# Shaping a nanobody against an antirestriction protein

This site on an antirestriction protein poses a mixed chemical problem. Its helices present aromatic and aliphatic side chains among charged ones, and the chain ends nearby in an aspartate. A binder has to cover the greasy surface while finding partners for the polar groups beside it.

The target: MKQTFGQVFNTHPLLETHFYNMADRVSGGDYKGGSWNDSEPSEGVLYAKLNSPQEKIKATNPAAYVETEVSTDAFSIVVNLYFWSDLSFQLTGELKELAIKRFHALRDWAVNEHPDAGDIYQLTD

The starting nanobody: DVQLVESGGGLVNPGGSLRLSCAASGRTFRIIAMGWFRQAPGKEREFVVAISRLGRTKDAVSLEGRFTISRDNAKNTVYLQINSLRPEDTAVYYCASSEGIPGFGYYKPSRYDYWGQGTLVTVSS

Predicted complex (target, then binder):
């Protein structure tokens, strides 16, 4: 079952707020807003992609002492990974299963295929 | 699933050293981080140290650097070196692993999916 972020957020509005809060936390405040659109770079690999005038955004991984500027697309992927990982720990039932599925599919693709795979790996390590 | 087995606990004199081991088996390819927690009688389980797949480490500041984690990826094993042991270090030490991003909550037990049985370290007083 493929659900867009719009469909997930319409059904679970508090998750939308959580998603935007995660973008702010990951960037340490460098994220300045923008619009987020569904992206499917490969079958079964889904993430919300930020459309922003910022070409680069700071991203952090406090567990690994990483702080670096990355492309806006790499930033988008990192935020999605943090979002789904966080939900997989906090939720139950169908939404937990969705979170686990989305997290692993996106991370596996991103660290192997994305042009910024190294940054994404470090930031999600 | 993942199974974690700790070993190396025992009775030690104050000022001594001890090395604990934790062997991981099963579907270990999804482990992002491993760590050590401890629980003294009557207290909550507390964070000691963690290591990521890339070898990055975080330790509890209150432990003053006396606890060092290392990893042998070929053996799927992490080690906890405990130096300058004090009676207040007496506790059951637990190995834990996470298939999600510990991120901002790397010190929280709730961010770890699998746990070992624990190994008792007793420091004579």
């Amino acid at each position: 079952m493929k659900q867009t972020f719009g469909q997930v957020f319409n059904t679970h509005p508090l998750l939308e707020t959580h998603f935007y809060n995660m973008a702010d936390r990951v960037s340490g405040g460098d994220y300045k807003g923008g619009s987020w659109n569904d992206s499917e770079p490969s079958e079964g690999v889904l993430y919300a992609k930020l459309n922003s005038p910022q070409e680069k955004i700071k991203a952090t991984n406090p567990a690994a002492y990483v702080e670096t500027e990355v492309s806006t697309d790499a930033f988008s992927i990192v935020v999605n990974l943090y979002f789904w990982s966080d939900l997989s720990f906090q939720l139950t039932g169908e939404l937990k299963e969705l979170a686990i599925k989305r997290f692993h599919a996106l991370r596996d693709w991103a660290v192997n295929e994305h042009p910024d795979a190294g940054d994404i790996y470090q930031l999600t390590d | 699933d993942v199974q974690l087995v700790e070993s190396g606990g025992g009775l030690v004199n104050p000022g001594g050293s001890l090395r604990l081991s934790c062997a991981a088996s099963g579907r270990t390819f999804r482990i992002i981080a491993m760590g050590w927690f401890r629980q003294a009688p009557g207290k909550e389980r507390e964070f000691v140290v963690a290591i990521s797949r890339l070898g990055r480490t975080k330790d509890a500041v209150s432990l003053e650097g006396r606890f060092t984690i290392s990893r042998d990826n070929a053996k799927n094993t992490v080690y906890l070196q405990i130096n300058s042991l004090r009676p207040e270090d007496t506790a059951v030490y637990y190995c834990a692993s996470s298939e999600g991003i510990p991120g901002f909550g790397y010190y929280k037990p709730s961010r770890y999916d699998y746990w070992g049985q624990g190994t008792l370290v007793t420091v004579s007083s």

All structures and effects on binding described here come from computational prediction, and none from laboratory measurement. Residues are numbered sequentially along each chain, without antibody numbering conventions.

At the start, the binder's CDR1 lies against target F103, H104 and R107, CDR2 gathers around target D125, and CDR3 reaches the helix bearing Y82, S85 and F89. Each round alters the working design, meaning the best one so far. All substitutions are in the binder.

## I101L and F104L

What happens with leucine at both of these CDR3 positions? The pair scores level with the working design and is not kept. Binder L101 reproduces isoleucine's contacts with target L81, Y82, S85, F103 and T124. Binder L104 gives up phenylalanine's reach to target R25, V26 and Y82, resting on P62 and A63. The aromatic ring appears dispensable, at least in this combination.

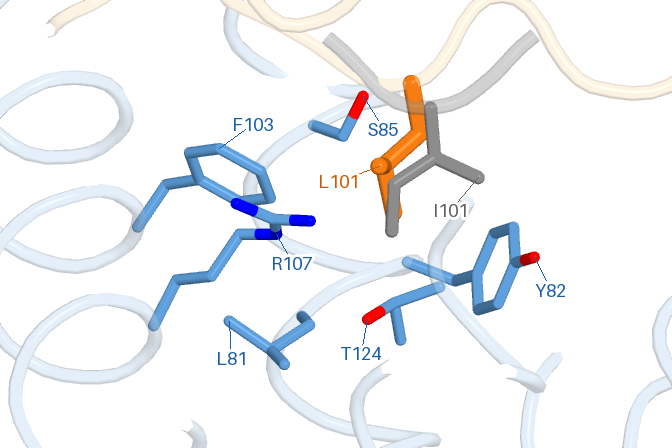
I101L among target L81, Y82, S85, F103 and T124, with the old side chain gray, the new one orange and the target's residues blue. Here and below, any dashes link polar atoms that lie close in one sampled model; only those that persist from model to model count as bonds in the text.

## I101W

Can this position take tryptophan? The variant scores far below the working design, which stands. The model finds no reliable placement for it. Isoleucine is already surrounded by target residues, so a rigid double ring is probably too large.

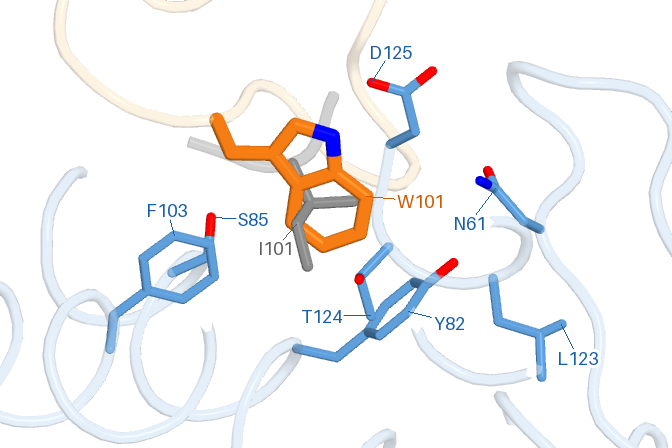
I101W with target Y82, S85, F103 and T124.

## R30Y and L54Y

How do tyrosines fare in CDR1 and CDR2? Together they are expected to reduce affinity greatly, and both are dropped. Binder R30 originally lies against target H104, and binder L54 against target Y121, Q122 and D125. With the tyrosines, the binding arrangement becomes uncertain. Crowding is plausible, but neither substitution can be blamed individually.

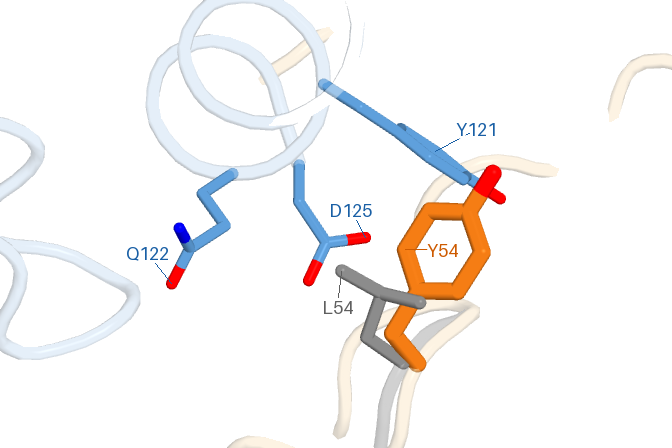
L54Y, laid onto the earlier design's pose, with target Y121, Q122 and D125.

## R111F and Y112L

What does a more hydrophobic end of CDR3 bring? It scores below the working design and is set aside. Binder F111 still leans on target F89 but cannot form arginine's salt bridge with target D86. Binder L112 loses tyrosine's faint touch on F89. The lost charge pairing may matter, though contacts also shift in CDR1 and CDR2.

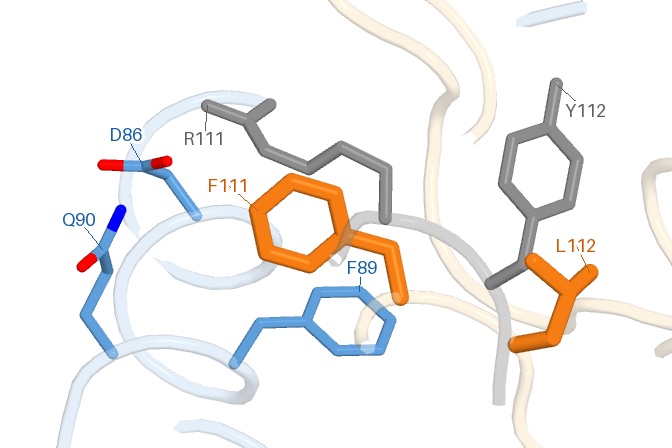
R111F and Y112L near target D86, F89 and Q90.

## Y112L and D113V

Does Y112L behave differently alongside a valine? This pair is also expected to reduce affinity, so it is not adopted. Binder V113 settles against target F89, which aspartate only grazed, while L112 makes no lasting contact. Binder L54 loses its backbone hydrogen bond to target D125. Both this round and the previous one include Y112L, making it a suspect, but it is never tested alone.

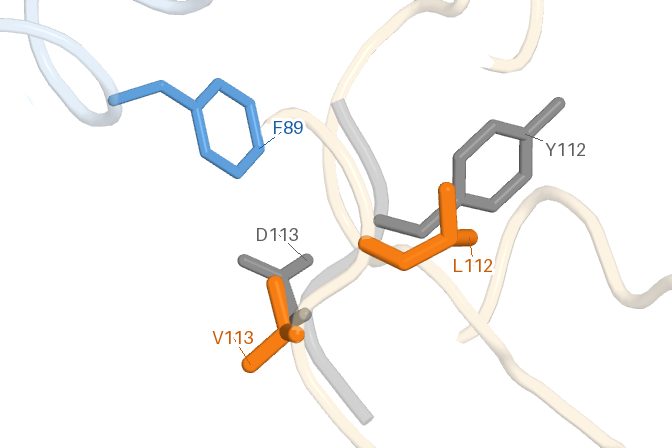
D113V and Y112L beside target F89.

## S52H

Can histidine stand in for this CDR2 serine? The variant falls far below the working design and is discarded. Serine sits against target D125 and hydrogen bonds to it, whereas histidine yields no dependable model of the complex. The ring probably needs more room than this spot offers.

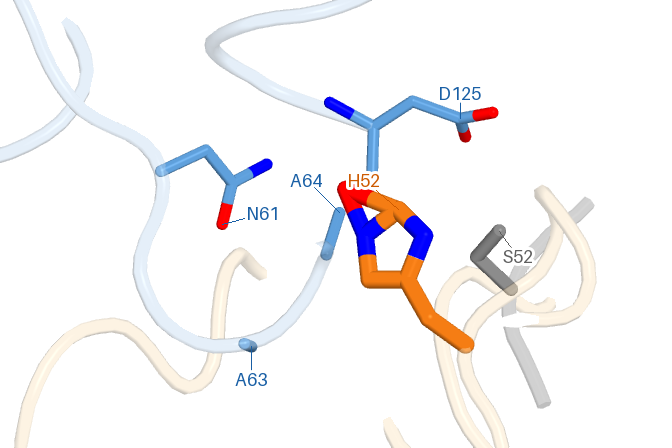
S52H near target N61, A63, A64 and D125.

## R56L and I101D

What follows from removing a CDR2 arginine and putting an acid in CDR3? A large reduction in affinity is predicted, and neither is kept. The model cannot place this variant with confidence. Leucine cannot supply binder R56's hydrogen bond to target Q122, and aspartate would bring charge into the largely nonpolar surroundings of binder I101. Either could be responsible.

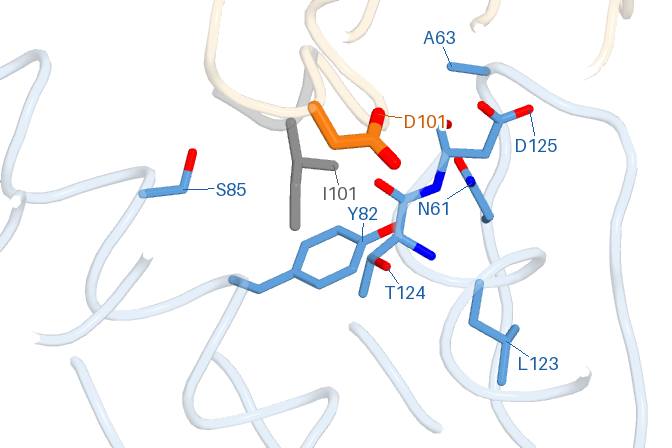
I101D, laid onto the earlier design's pose, with target Y82, S85, T124 and D125.

## L54G and F104L

What if both side chains shrink? The pair is expected to enhance affinity and becomes the working design. Binder G54 gives up leucine's packing, but its backbone now hydrogen bonds to target Y121 as well as D125. Binder R56 gains a salt bridge with D125, and L104 again rests on target P62 and A63.

Glycine may let CDR2 approach more closely. However, the salt bridge also appeared in the first round without glycine, and neither substitution is isolated here.

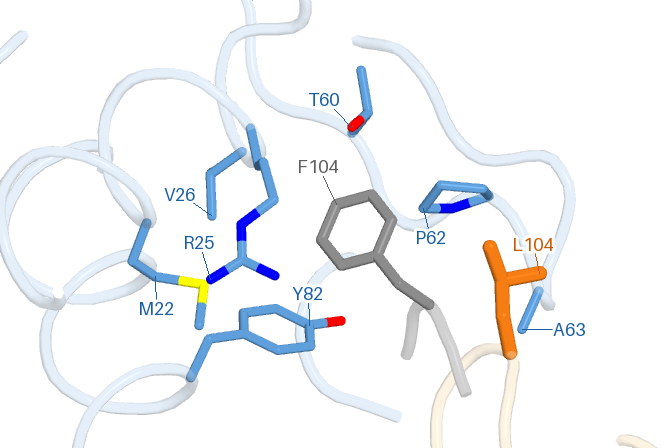
F104L with target R25, V26, P62, A63 and Y82.

## L104G and S110Q

Can position 104 shrink further while 110 grows? This combination scores below the working design and is left behind. Binder G104 only brushes target A63, where leucine covered both P62 and A63. Binder Q110, like serine, scarcely reaches target F89. The lost nonpolar packing is the likelier explanation.

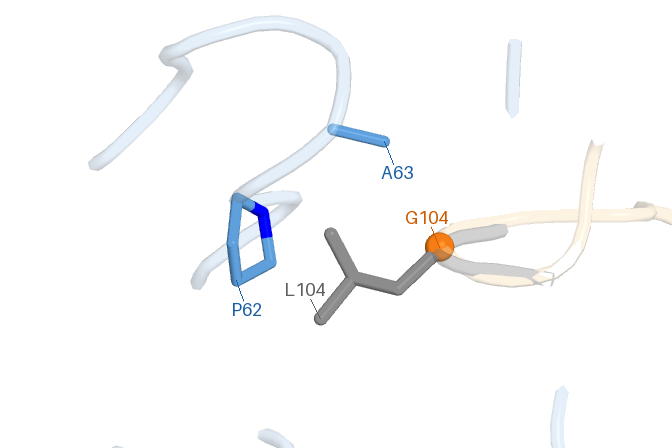
L104G beside target P62 and A63.

## F29S

What does serine do in place of this CDR1 phenylalanine? It scores above the working design and is carried forward. Neither residue makes steady contact with the target, so the contacts do not explain the gain. An effect on loop shape is possible.

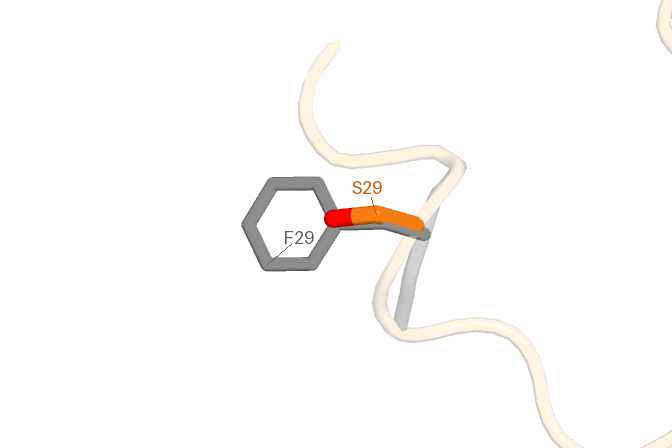
F29S, with no target residue close enough to be drawn.

## I101V and G103Y

How does CDR3 respond to trimming one side chain and adding another? Affinity is expected to fall, and the working design stays. Binder V101 loses isoleucine's packing on target S85 but keeps the backbone hydrogen bond. Binder G103 hardly met the target, whereas Y103 spreads over target R25, V26, P62 and Y82 and hydrogen bonds to T60 and the R25 backbone. Binder L104 slips off target A63. The added contacts may not repay the looser fit at 101 or the loss of glycine's flexibility.

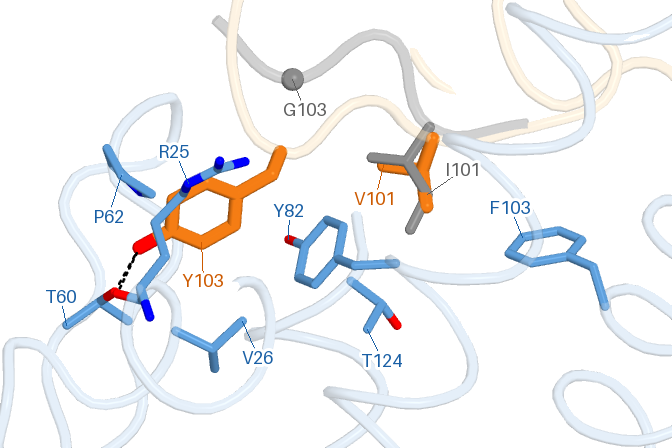
I101V and G103Y with target R25, V26, T60, P62, Y82, F103 and T124.

## R111D

What does reversing this CDR3 charge do? The variant scores far below the working design and is not retained. Binder R111 by now packs against target F89 without its earlier salt bridge. Aspartate barely reaches that ring, and binder L104 loses contact with target A63. The short acid probably sacrifices packing and may also be repelled by target D86.

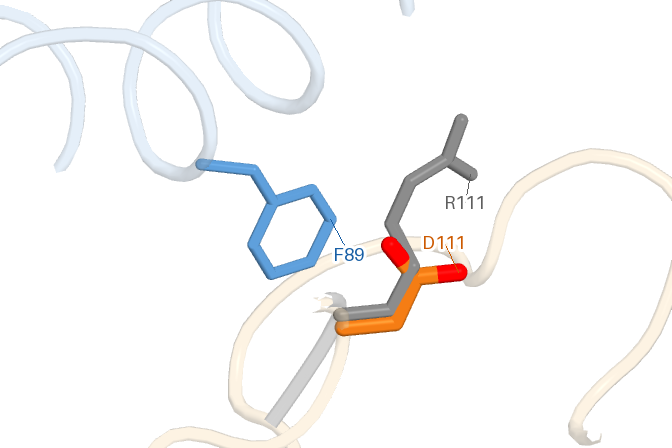
R111D beside target F89.

## I32L and R53H

What comes of changing CDR1 and CDR2 together? These substitutions are expected to enhance affinity, and both join the working design. Binder L32 keeps isoleucine's contacts with target F103, H104 and R107. Binder R53 sat close to the like charge of target R107, whereas H53 hydrogen bonds to target Y121 and, through the backbone, to D125. Binder I101 also regains contact with target L81. Relief of repulsion is an attractive explanation, although leucine may contribute.

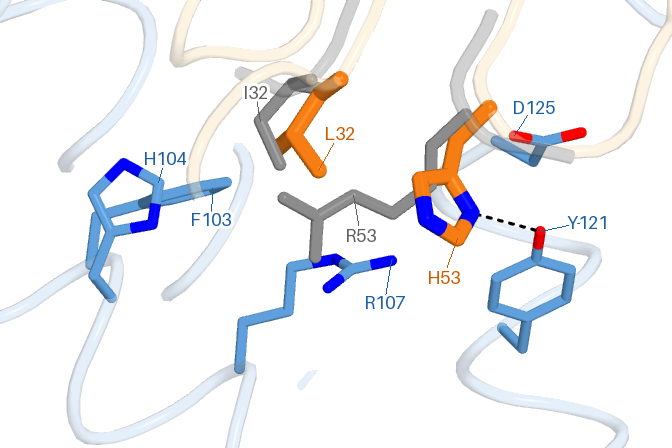
I32L and R53H with target F103, H104, R107, Y121 and D125.

## G54Q

How does glutamine fare at this CDR2 position? It scores far below the working design, so glycine stays. Binder Q54 packs on target Y121 and D125 and hydrogen bonds to both. Yet binder S52 loses its packing on D125, and binder I101 loses its packing on target L81 and S85. Making room for glutamine seems to unsettle the wider interface.

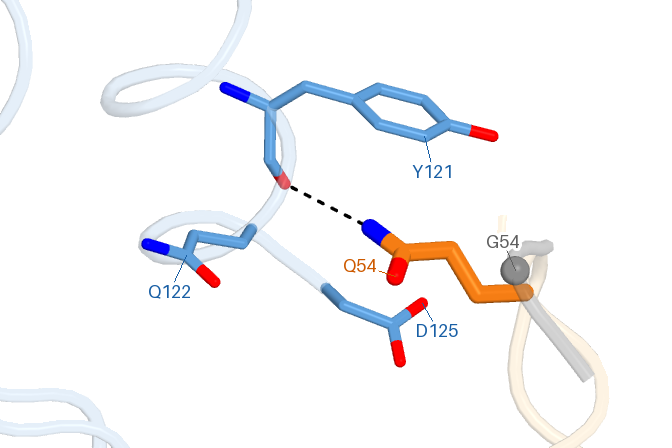
G54Q with target Y121, Q122 and D125.

## S52N and D113L

What do asparagine in CDR2 and leucine in CDR3 change? Predicted affinity is essentially unchanged, and the pair is not taken up. Binder N52 stays against target D125 but lacks serine's hydrogen bond, and binder H53 and R56 lose their polar links to D125 too. Binder L113 grazes target K96 and I100 instead of F89. The contacts do not explain why these losses cost so little.

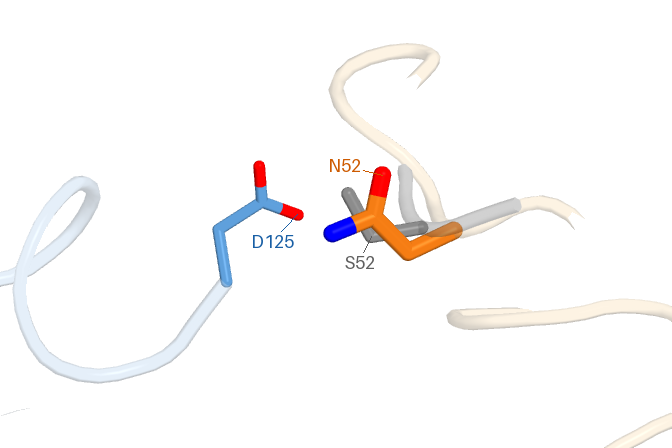
S52N beside target D125.

## The resulting design

The best design overall carries F29S, I32L, R53H, L54G and F104L. It scores far above the start, and its interface is modelled with confidence.

Its sequence: DVQLVESGGGLVNPGGSLRLSCAASGRTSRILAMGWFRQAPGKEREFVVAISHGGRTKDAVSLEGRFTISRDNAKNTVYLQINSLRPEDTAVYYCASSEGIPGLGYYKPSRYDYWGQGTLVTVSS

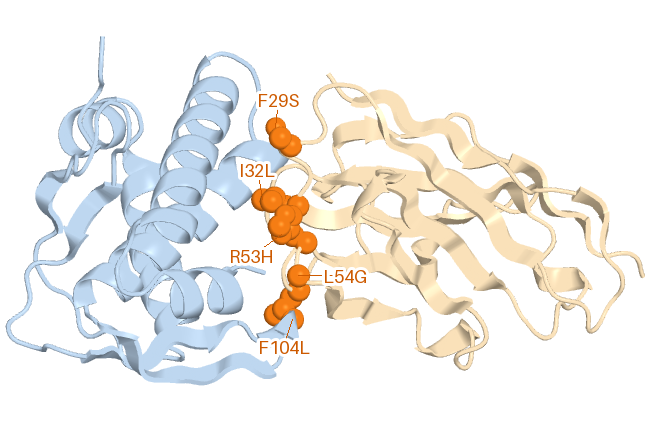
The final complex, with the target pale blue, the binder pale orange and the side chains that differ from the start as orange spheres.

## What this target wants

The predictions favor a medium-sized aliphatic side chain, isoleucine or perhaps leucine, at binder 101, nestled among target L81, Y82, S85, F103 and T124. Leucine at binder 32 covers target F103, H104 and R107, and leucine at binder 104 suffices for target P62 and A63. Arginine is preferred at binder 111, beside target F89 and D86.

Around target Y121, Q122 and D125, they favor a compact, hydrogen-bonding CDR2: a small polar residue at 52, histidine at 53, glycine at 54 and arginine at 56. Away from the interface, serine is preferred to phenylalanine at binder 29.

They disfavor tryptophan at binder 101, histidine at 52, glutamine at 54 and aspartate at 111. On evidence from paired substitutions only, they also caution against an acid at 101, tyrosine at 54, glycine at 104, leucine at 112 and a positive charge facing target R107. Extra contacts alone do not ensure a better prediction, particularly when existing ones are lost in exchange.